# Side-chain substitutions in a minibinder against a Lentisphaeria VOC protein

The target is a VOC domain-containing protein from a Lentisphaeria bacterium, possibly represented here by just one domain. Its site spans strands and loops carrying hydrophobic, acidic and basic side chains.

Target: MSFDHVAFQVSDMDSSISFYTQKLGFKLNFRSKNKEEQEEYAFLEYGNTRLELIQNLKEEYKKPEIKKPYCPHLCLEVENMKQSIGKLKKNNIHIIRGPLEIKDEETWVYFSDPDNNVLEYIRWYRKK

Starting 63-residue binder: MLAARSFTVDLTADGRPVRVTVEPDGSADVVSLDDDGDEVDEPFDADLAARLVWAAIRRERSQ

In silico complex, binder last:
């Protein structure tokens, strides 16, 4: 058994693909529209992480409220937290909370996509 | 069983000194410390507390 992907619901496939590829560095693998089901999906990847985006074309998506404990979320490990936060800020990405730090152990930040799907960057200073 | 015996680790969370005590059954206590090292009653959210406990366990295992 191995981890394959997580899925996020999105309100606008073009905007979400642009967000993940242009601002977060994901690569688009493919996108496809299912006319019968009135859905569109895309698979994106970043290293070994696969992310599915799903849009229900029949109705407008009502995005969830962001609140503690910020779940569900997708966490990506980064090599340089200052640089990663700098990119989030440059790209006007909504930072929910952080950076937070346990000295010499870890630092992390929560942020969101355009539909309030929650993401996290984490940097480990000590072996996890 | 996480450890053979109770252990305590002092950490720093966002510039704030914290003491974590972990029991062999996996229960844990997370308390803030003041500048004199005395325990103060200050709440932690669940995510921060869980990360502090995990950090304490990792540090104990690497000692």
């Amino acid at each position: 058994m191995s981890f394959d992907h997580v899925a996020f619901q999105v309100s606008d496939m073009d905007s979400s693909i642009s967000f993940y590829t242009q601002k977060l560095g994901f690569k688009l693998n493919f996108r496809s529209k299912n006319k019968e089901e009135q859905e569109e999906y895309a698979f994106l990847e970043y290293g070994n992480t696969r992310l599915e985006l799903i849009q229900n074309l029949k109705e407008e998506y009502k995005k969830p409220e962001i609140k503690k404990p910020y779940c569900p979320h997708l966490c990506l490990e980064v090599e340089n937290m200052k640089q990663s936060i700098g990119k989030l800020k440059k790209n006007n990405i909504h930072i929910i909370r952080g950076p937070l730090e346990i000295k010499d152990e870890e630092t992390w930040v929560y942020f969101s996509d355009p539909d309030n799907n929650v993401l996290e960057y984490i940097r480990w200073y000590r072996k996890k | 069983m996480l450890a053979a015996r109770s252990f305590t680790v002092d950490l720093t969370a966002d510039g704030r000194p914290v003491r974590v005590t972990v029991e062999p059954d996996g229960s844990a206590d997370v308390v803030s410390l003041d500048d004199d090292g005395d325990e103060v009653d200050e709440p932690f959210d669940a995510d921060l507390a869980a990360r502090l406990v995990w950090a304490a366990i990792r540090r104990e295992r690497s000692q």

All structures and binding changes were computed, and none was checked by experiment. Each round modified the baseline, meaning the best design so far. Residues numbered above 63 always belong to the target.

## Round 1: T12R + L48G

Binder Thr12 touched target Lys103 and shared a backbone hydrogen bond with it, while Leu48 rested on Trp108. The variant was classified as affinity-reducing by prediction. Arg12 kept both interactions, but Gly48 had no stable contact. Glycine probably cost hydrophobic surface and helix stability.

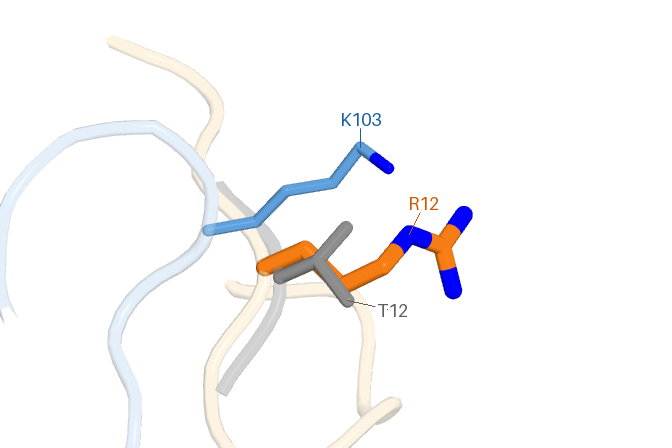
T12R beside target Lys103, with the old side chain gray, the new one orange and the target blue. Dashes in these pictures mark polar contacts in a single prediction; the text counts only contacts that most of the models share.

## Round 2: L11Y + A13S + D47E + R51Q

Leu11 contacted target Ile102, Ala13 grazed Glu101 and Ile102, and Asp47 hydrogen-bonded to Tyr110. Arg51 formed salt bridges with Glu106 and Glu120 and also engaged Trp108 and Tyr110. Carrying these substitutions, the binder had a far weaker predicted interaction than the baseline. It could not be placed reliably, perhaps because neutral glutamine cannot replace those salt bridges.

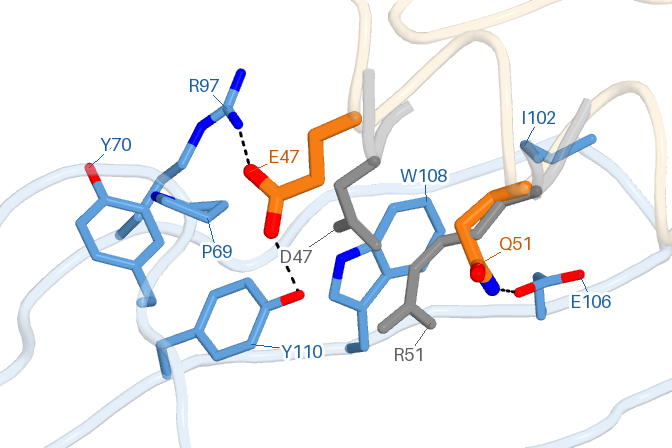
R51Q and D47E near target Glu106, Trp108 and Tyr110.

## Round 3: L11P + L52Y

Both leucines leaned on target Ile102. This variant was predicted to be a much weaker binder, and its position was uncertain. Proline may have disrupted the strand, or tyrosine crowded Ile102.

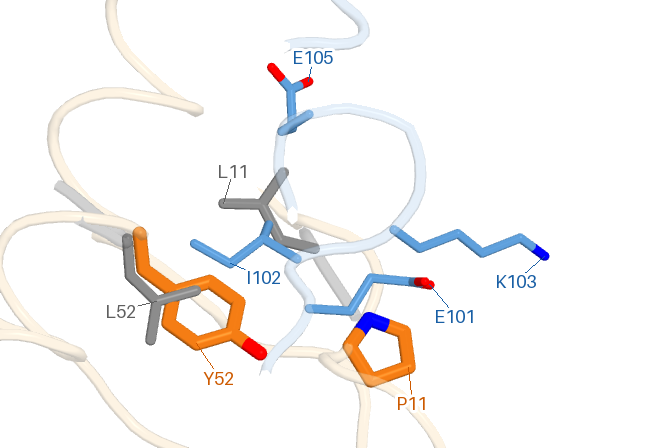
L11P and L52Y near target Ile102, overlaid on the earlier design's pose.

## Round 4: D45T + A55L + R58L + S62D

Asp45 paired with target Lys68 and Arg97, and Ala55 touched Ile102 and Glu105. Arg58 paired with Glu105 and Glu106, while Ser62 brushed Arg126. The computed classification was strongly affinity-reducing. No dependable complex emerged, plausibly because charge pairing was removed on both sides of the site.

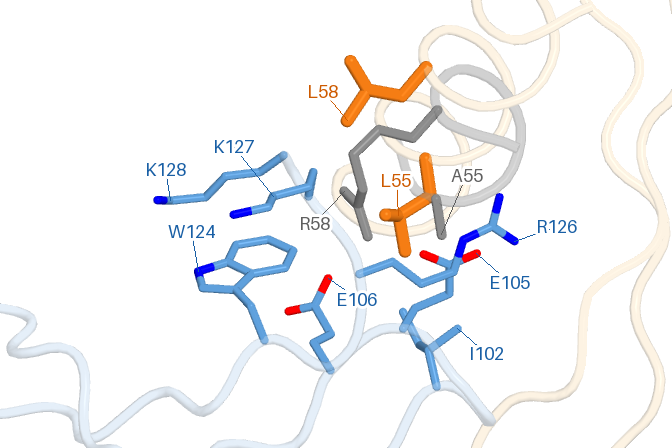
R58L and A55L near target Glu105, Glu106 and Trp124.

## Round 5: T12L + L52R

Thr12 sat against target Lys103, and Leu52 against Ile102. The modelled interaction was weaker than the baseline's. Both replacements kept those contacts, so the cause was unclear, though arginine may be a poor partner for hydrophobic Ile102.

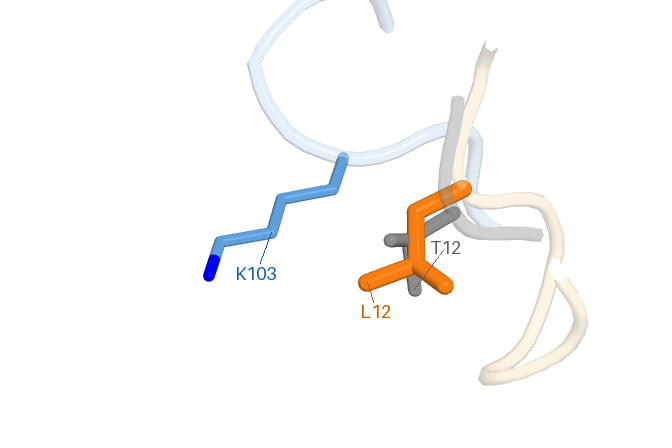
T12L beside target Lys103.

## Round 6: R51D + R58I

Between them, these arginines engaged target Glu105, Glu106 and Glu120. The variant was predicted to bind far more weakly, with no trustworthy placement. Removing both positive charges and adding a negative one likely clashed with this acidic patch.

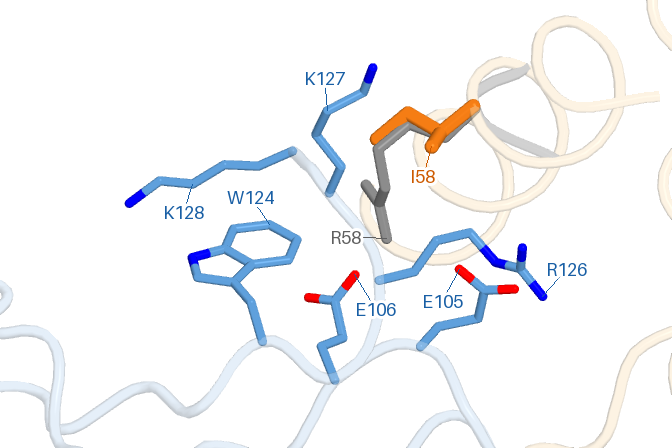
R58I near target Glu105, Glu106 and Trp124, overlaid on the earlier design's pose.

## Round 7: D47Y + R51L + S62D

Asp47 and Arg51 both hydrogen-bonded to target Tyr110, and Ser62 skimmed Arg126. Prediction classed the set as strongly affinity-reducing, and the binding geometry was unresolved. Leu51 could offer Trp108 a hydrophobic surface, but presumably nothing to the nearby glutamates.

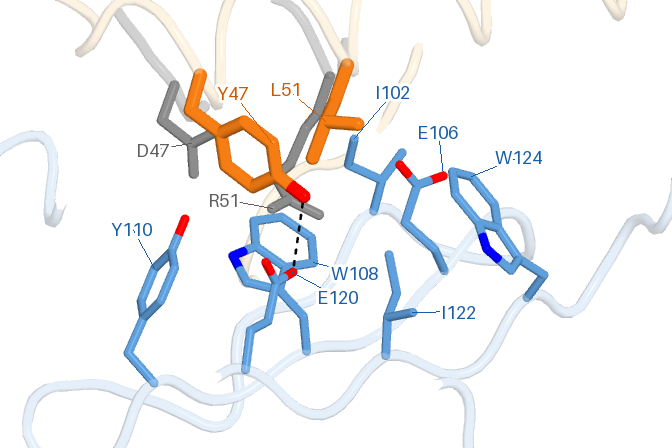
R51L and D47Y near target Glu106, Tyr110 and Glu120.

## Round 8: T12V + D14E + V40I + W54R

Thr12 contacted target Lys103, while Asp14 touched Leu100 and hydrogen-bonded to the Glu101 backbone. Val40 had no stable partner, and Trp54 lay on Trp124. With these substitutions, the predicted interaction was stronger, and the variant became the baseline.

Val12 and Glu14 preserved the old contacts, and Ile40 made none. Arg54 still touched Trp124 and added a salt bridge to Glu106, while Asp47 traded its Tyr110 bond for a salt bridge with Arg97. Arginine seems suited to this mixed aromatic and acidic spot, although its contribution was not isolated.

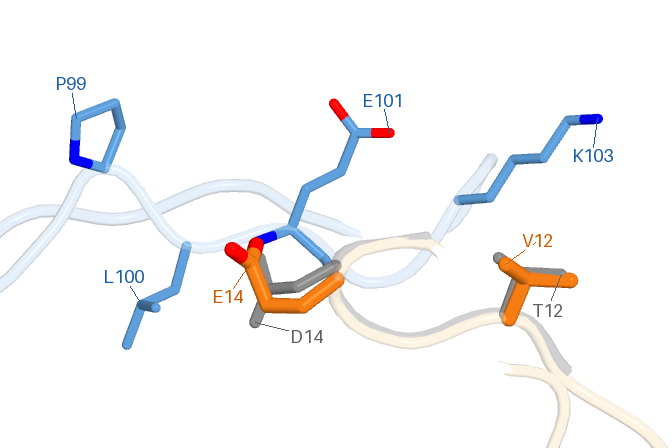
D14E and T12V beside target Leu100, Glu101 and Lys103.

## Round 9: E14Y + L52F + R58E

Glu14 engaged target Leu100 and Glu101, Leu52 touched Ile102, and Arg58 lay against Trp124. This variant was a far weaker binder by prediction and could not be positioned with confidence. Charge reversal near the target's glutamates or the added aromatic bulk could have been responsible.

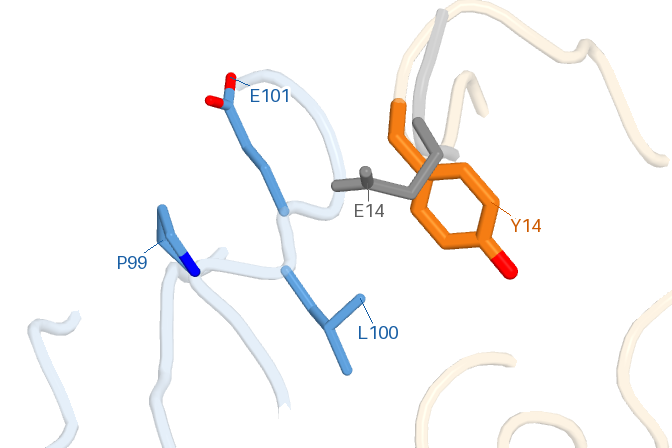
E14Y near target Pro99, Leu100 and Glu101.

## Round 10: A13K + R54K + A55L + S62V

Ala13 and Ser62 made only glancing contacts. Arg54 engaged target Glu106 and Trp124, and Ala55 touched Ile102 and Glu105. The predicted effect was a large reduction in affinity, with no reliable arrangement. Since Lys54 retained the charge, crowding by Leu55 was one plausible cause.

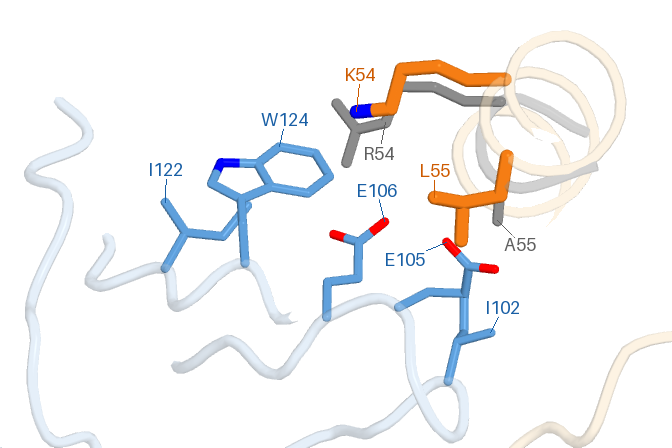
A55L and R54K near target Ile102, Glu106 and Trp124.

## Round 11: E14N + R51L + S62W

Glu14 bonded to the target's Glu101 backbone, Arg51 bridged Glu106 and Glu120, and Ser62 grazed Arg126. The computed interaction fell far below the baseline's, and placement was uncertain. Losing the Arg51 salt bridges was again the likeliest explanation.

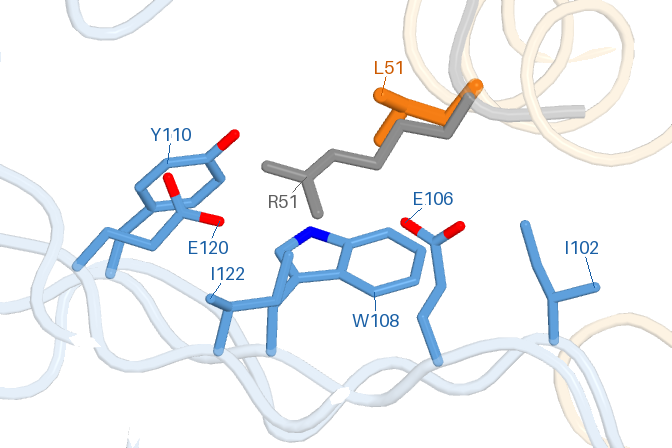
R51L near target Glu106, Trp108 and Glu120.

## Round 12: A13L + D38R + E60Y

Ala13 lightly touched target Glu101 and Ile102, while Asp38 and Glu60 had no lasting contacts. The variant was predicted to be a stronger binder and became the baseline. Leu13 additionally brushed Trp108, Leu48 shifted from Trp108 to Arg97, and Arg38 and Tyr60 stayed unengaged. These contacts explained little, though shedding negative charge might have helped.

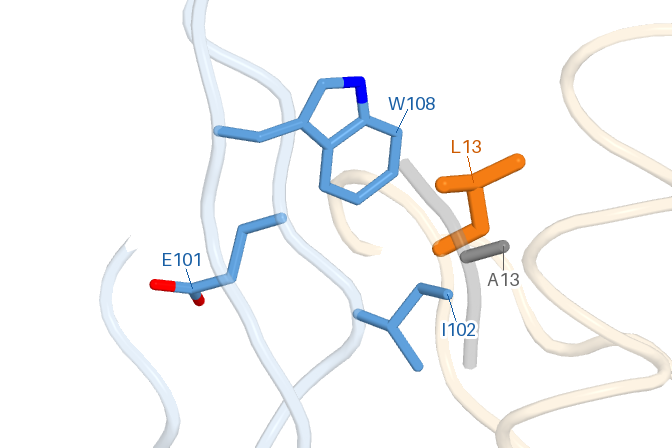
A13L beside target Glu101, Ile102 and Trp108.

## Round 13: L52Q + A55V

Leu52 rested on target Ile102, and Ala55 on Glu105. The pair was classified computationally as strongly affinity-reducing, and no credible complex formed. Glutamine may have weakened the hydrophobic contact, while branched valine may have fit the helix or the available space poorly.

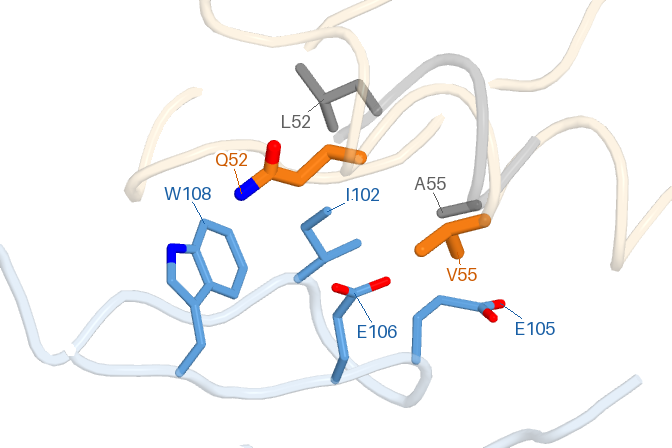
A55V and L52Q near target Ile102 and Glu105, overlaid on the earlier design's pose.

## Round 14: D10R + A49Q

Neither Asp10 nor Ala49 consistently touched the target. Carrying the pair, the binder had a stronger predicted interaction, and it became the baseline. Neither new residue made stable contact, though Arg58 exchanged its Glu106 salt bridge for a hydrogen bond to the Arg126 backbone. Any benefit was presumably indirect.

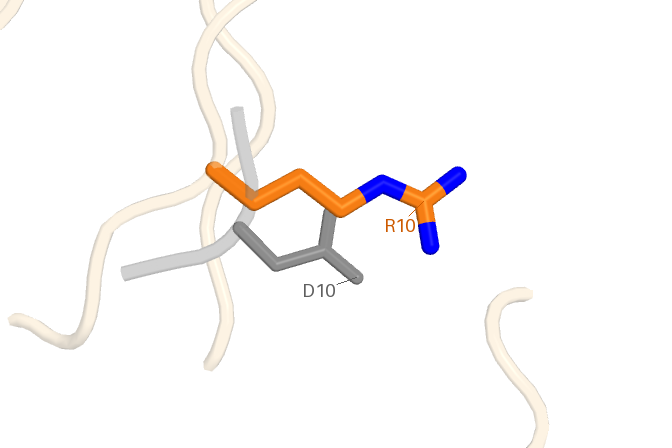
D10R, with no target residue close enough to draw.

## Round 15: V12R + L13A + D47E + R54W

Val12 contacted target Lys103, and Leu13 grazed Glu101, Ile102 and Trp108. Asp47 by now engaged Lys68, Tyr70, Arg97 and Tyr110, while Arg54 held Glu106 and Trp124. The variant was predicted to bind more weakly.

Arg12 kept the Lys103 contacts, and Ala13 no longer reached Trp108. Glu47 retained Arg97 and Tyr110 and bonded to Trp108, but left Lys68 and Tyr70. Trp54 lost both partners, which probably contributed.

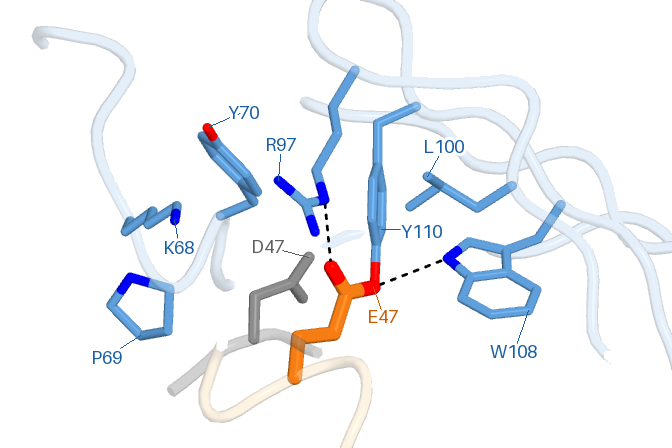
D47E among target Lys68, Tyr70, Arg97, Trp108 and Tyr110.

## Round 16: L11K + R54M + R58E

Leu11 touched target Ile102, Arg54 paired with Glu106, and Arg58 bonded to the Arg126 backbone. Both arginines also lay on Trp124. The predicted classification was strongly affinity-reducing. Lys11 kept Ile102 and gained a Glu105 salt bridge, but Met54 disengaged and Glu58 only brushed Trp124 and Lys128. The new charge pair apparently could not offset the lost arginines.

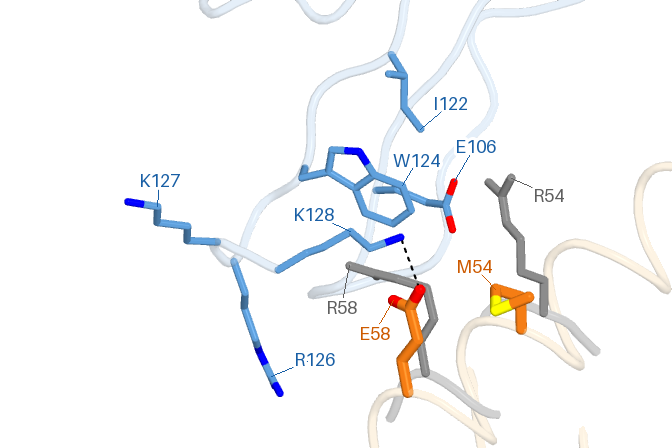
R58E and R54M near target Glu106, Trp124 and Arg126.

## The final design

The best design came from round 14 and carried D10R + T12V + A13L + D14E + D38R + V40I + A49Q + W54R + E60Y. It was predicted to bind far better than the start, with a confidently modelled interface.

Final sequence: MLAARSFTVRLVLEGRPVRVTVEPDGSADVVSLDDDGREIDEPFDADLQARLVRAAIRRYRSQ

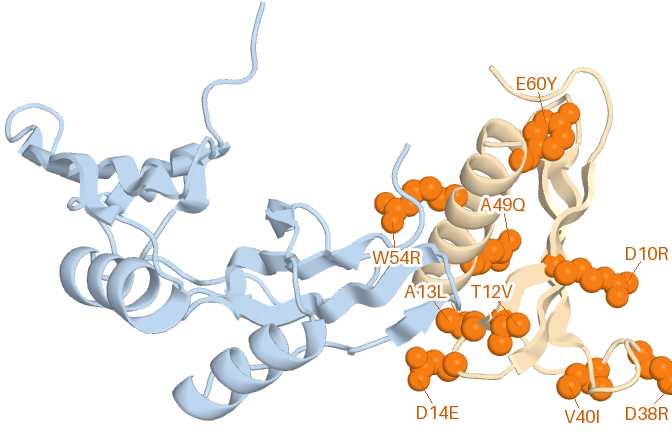
The final complex, with the target pale blue, the binder pale orange and the substituted side chains as orange spheres.

## What this target wants from a binder

The predictions favor a binder helix that presents arginines to the target's acidic and aromatic residues. Arg51 engaged Glu106, Glu120, Trp108 and Tyr110, Arg54 met Glu106 and Trp124, Arg58 lay on Trp124, and Arg59 paired with Glu105. They also favor acidic binder residues at 45 and 47, facing target Lys68 and Arg97, with Leu48 alongside.

Binder Leu11 and Leu52 covered hydrophobic Ile102. Positions 12 and 14 held target Lys103 and Glu101 through backbone hydrogen bonds, which survived several side-chain changes.

The predictions argue against replacing Arg51 or Arg58, enlarging Ala55, or putting aromatic or polar residues at 11 and 52. Because every round combined substitutions, these position-by-position preferences remain inferences.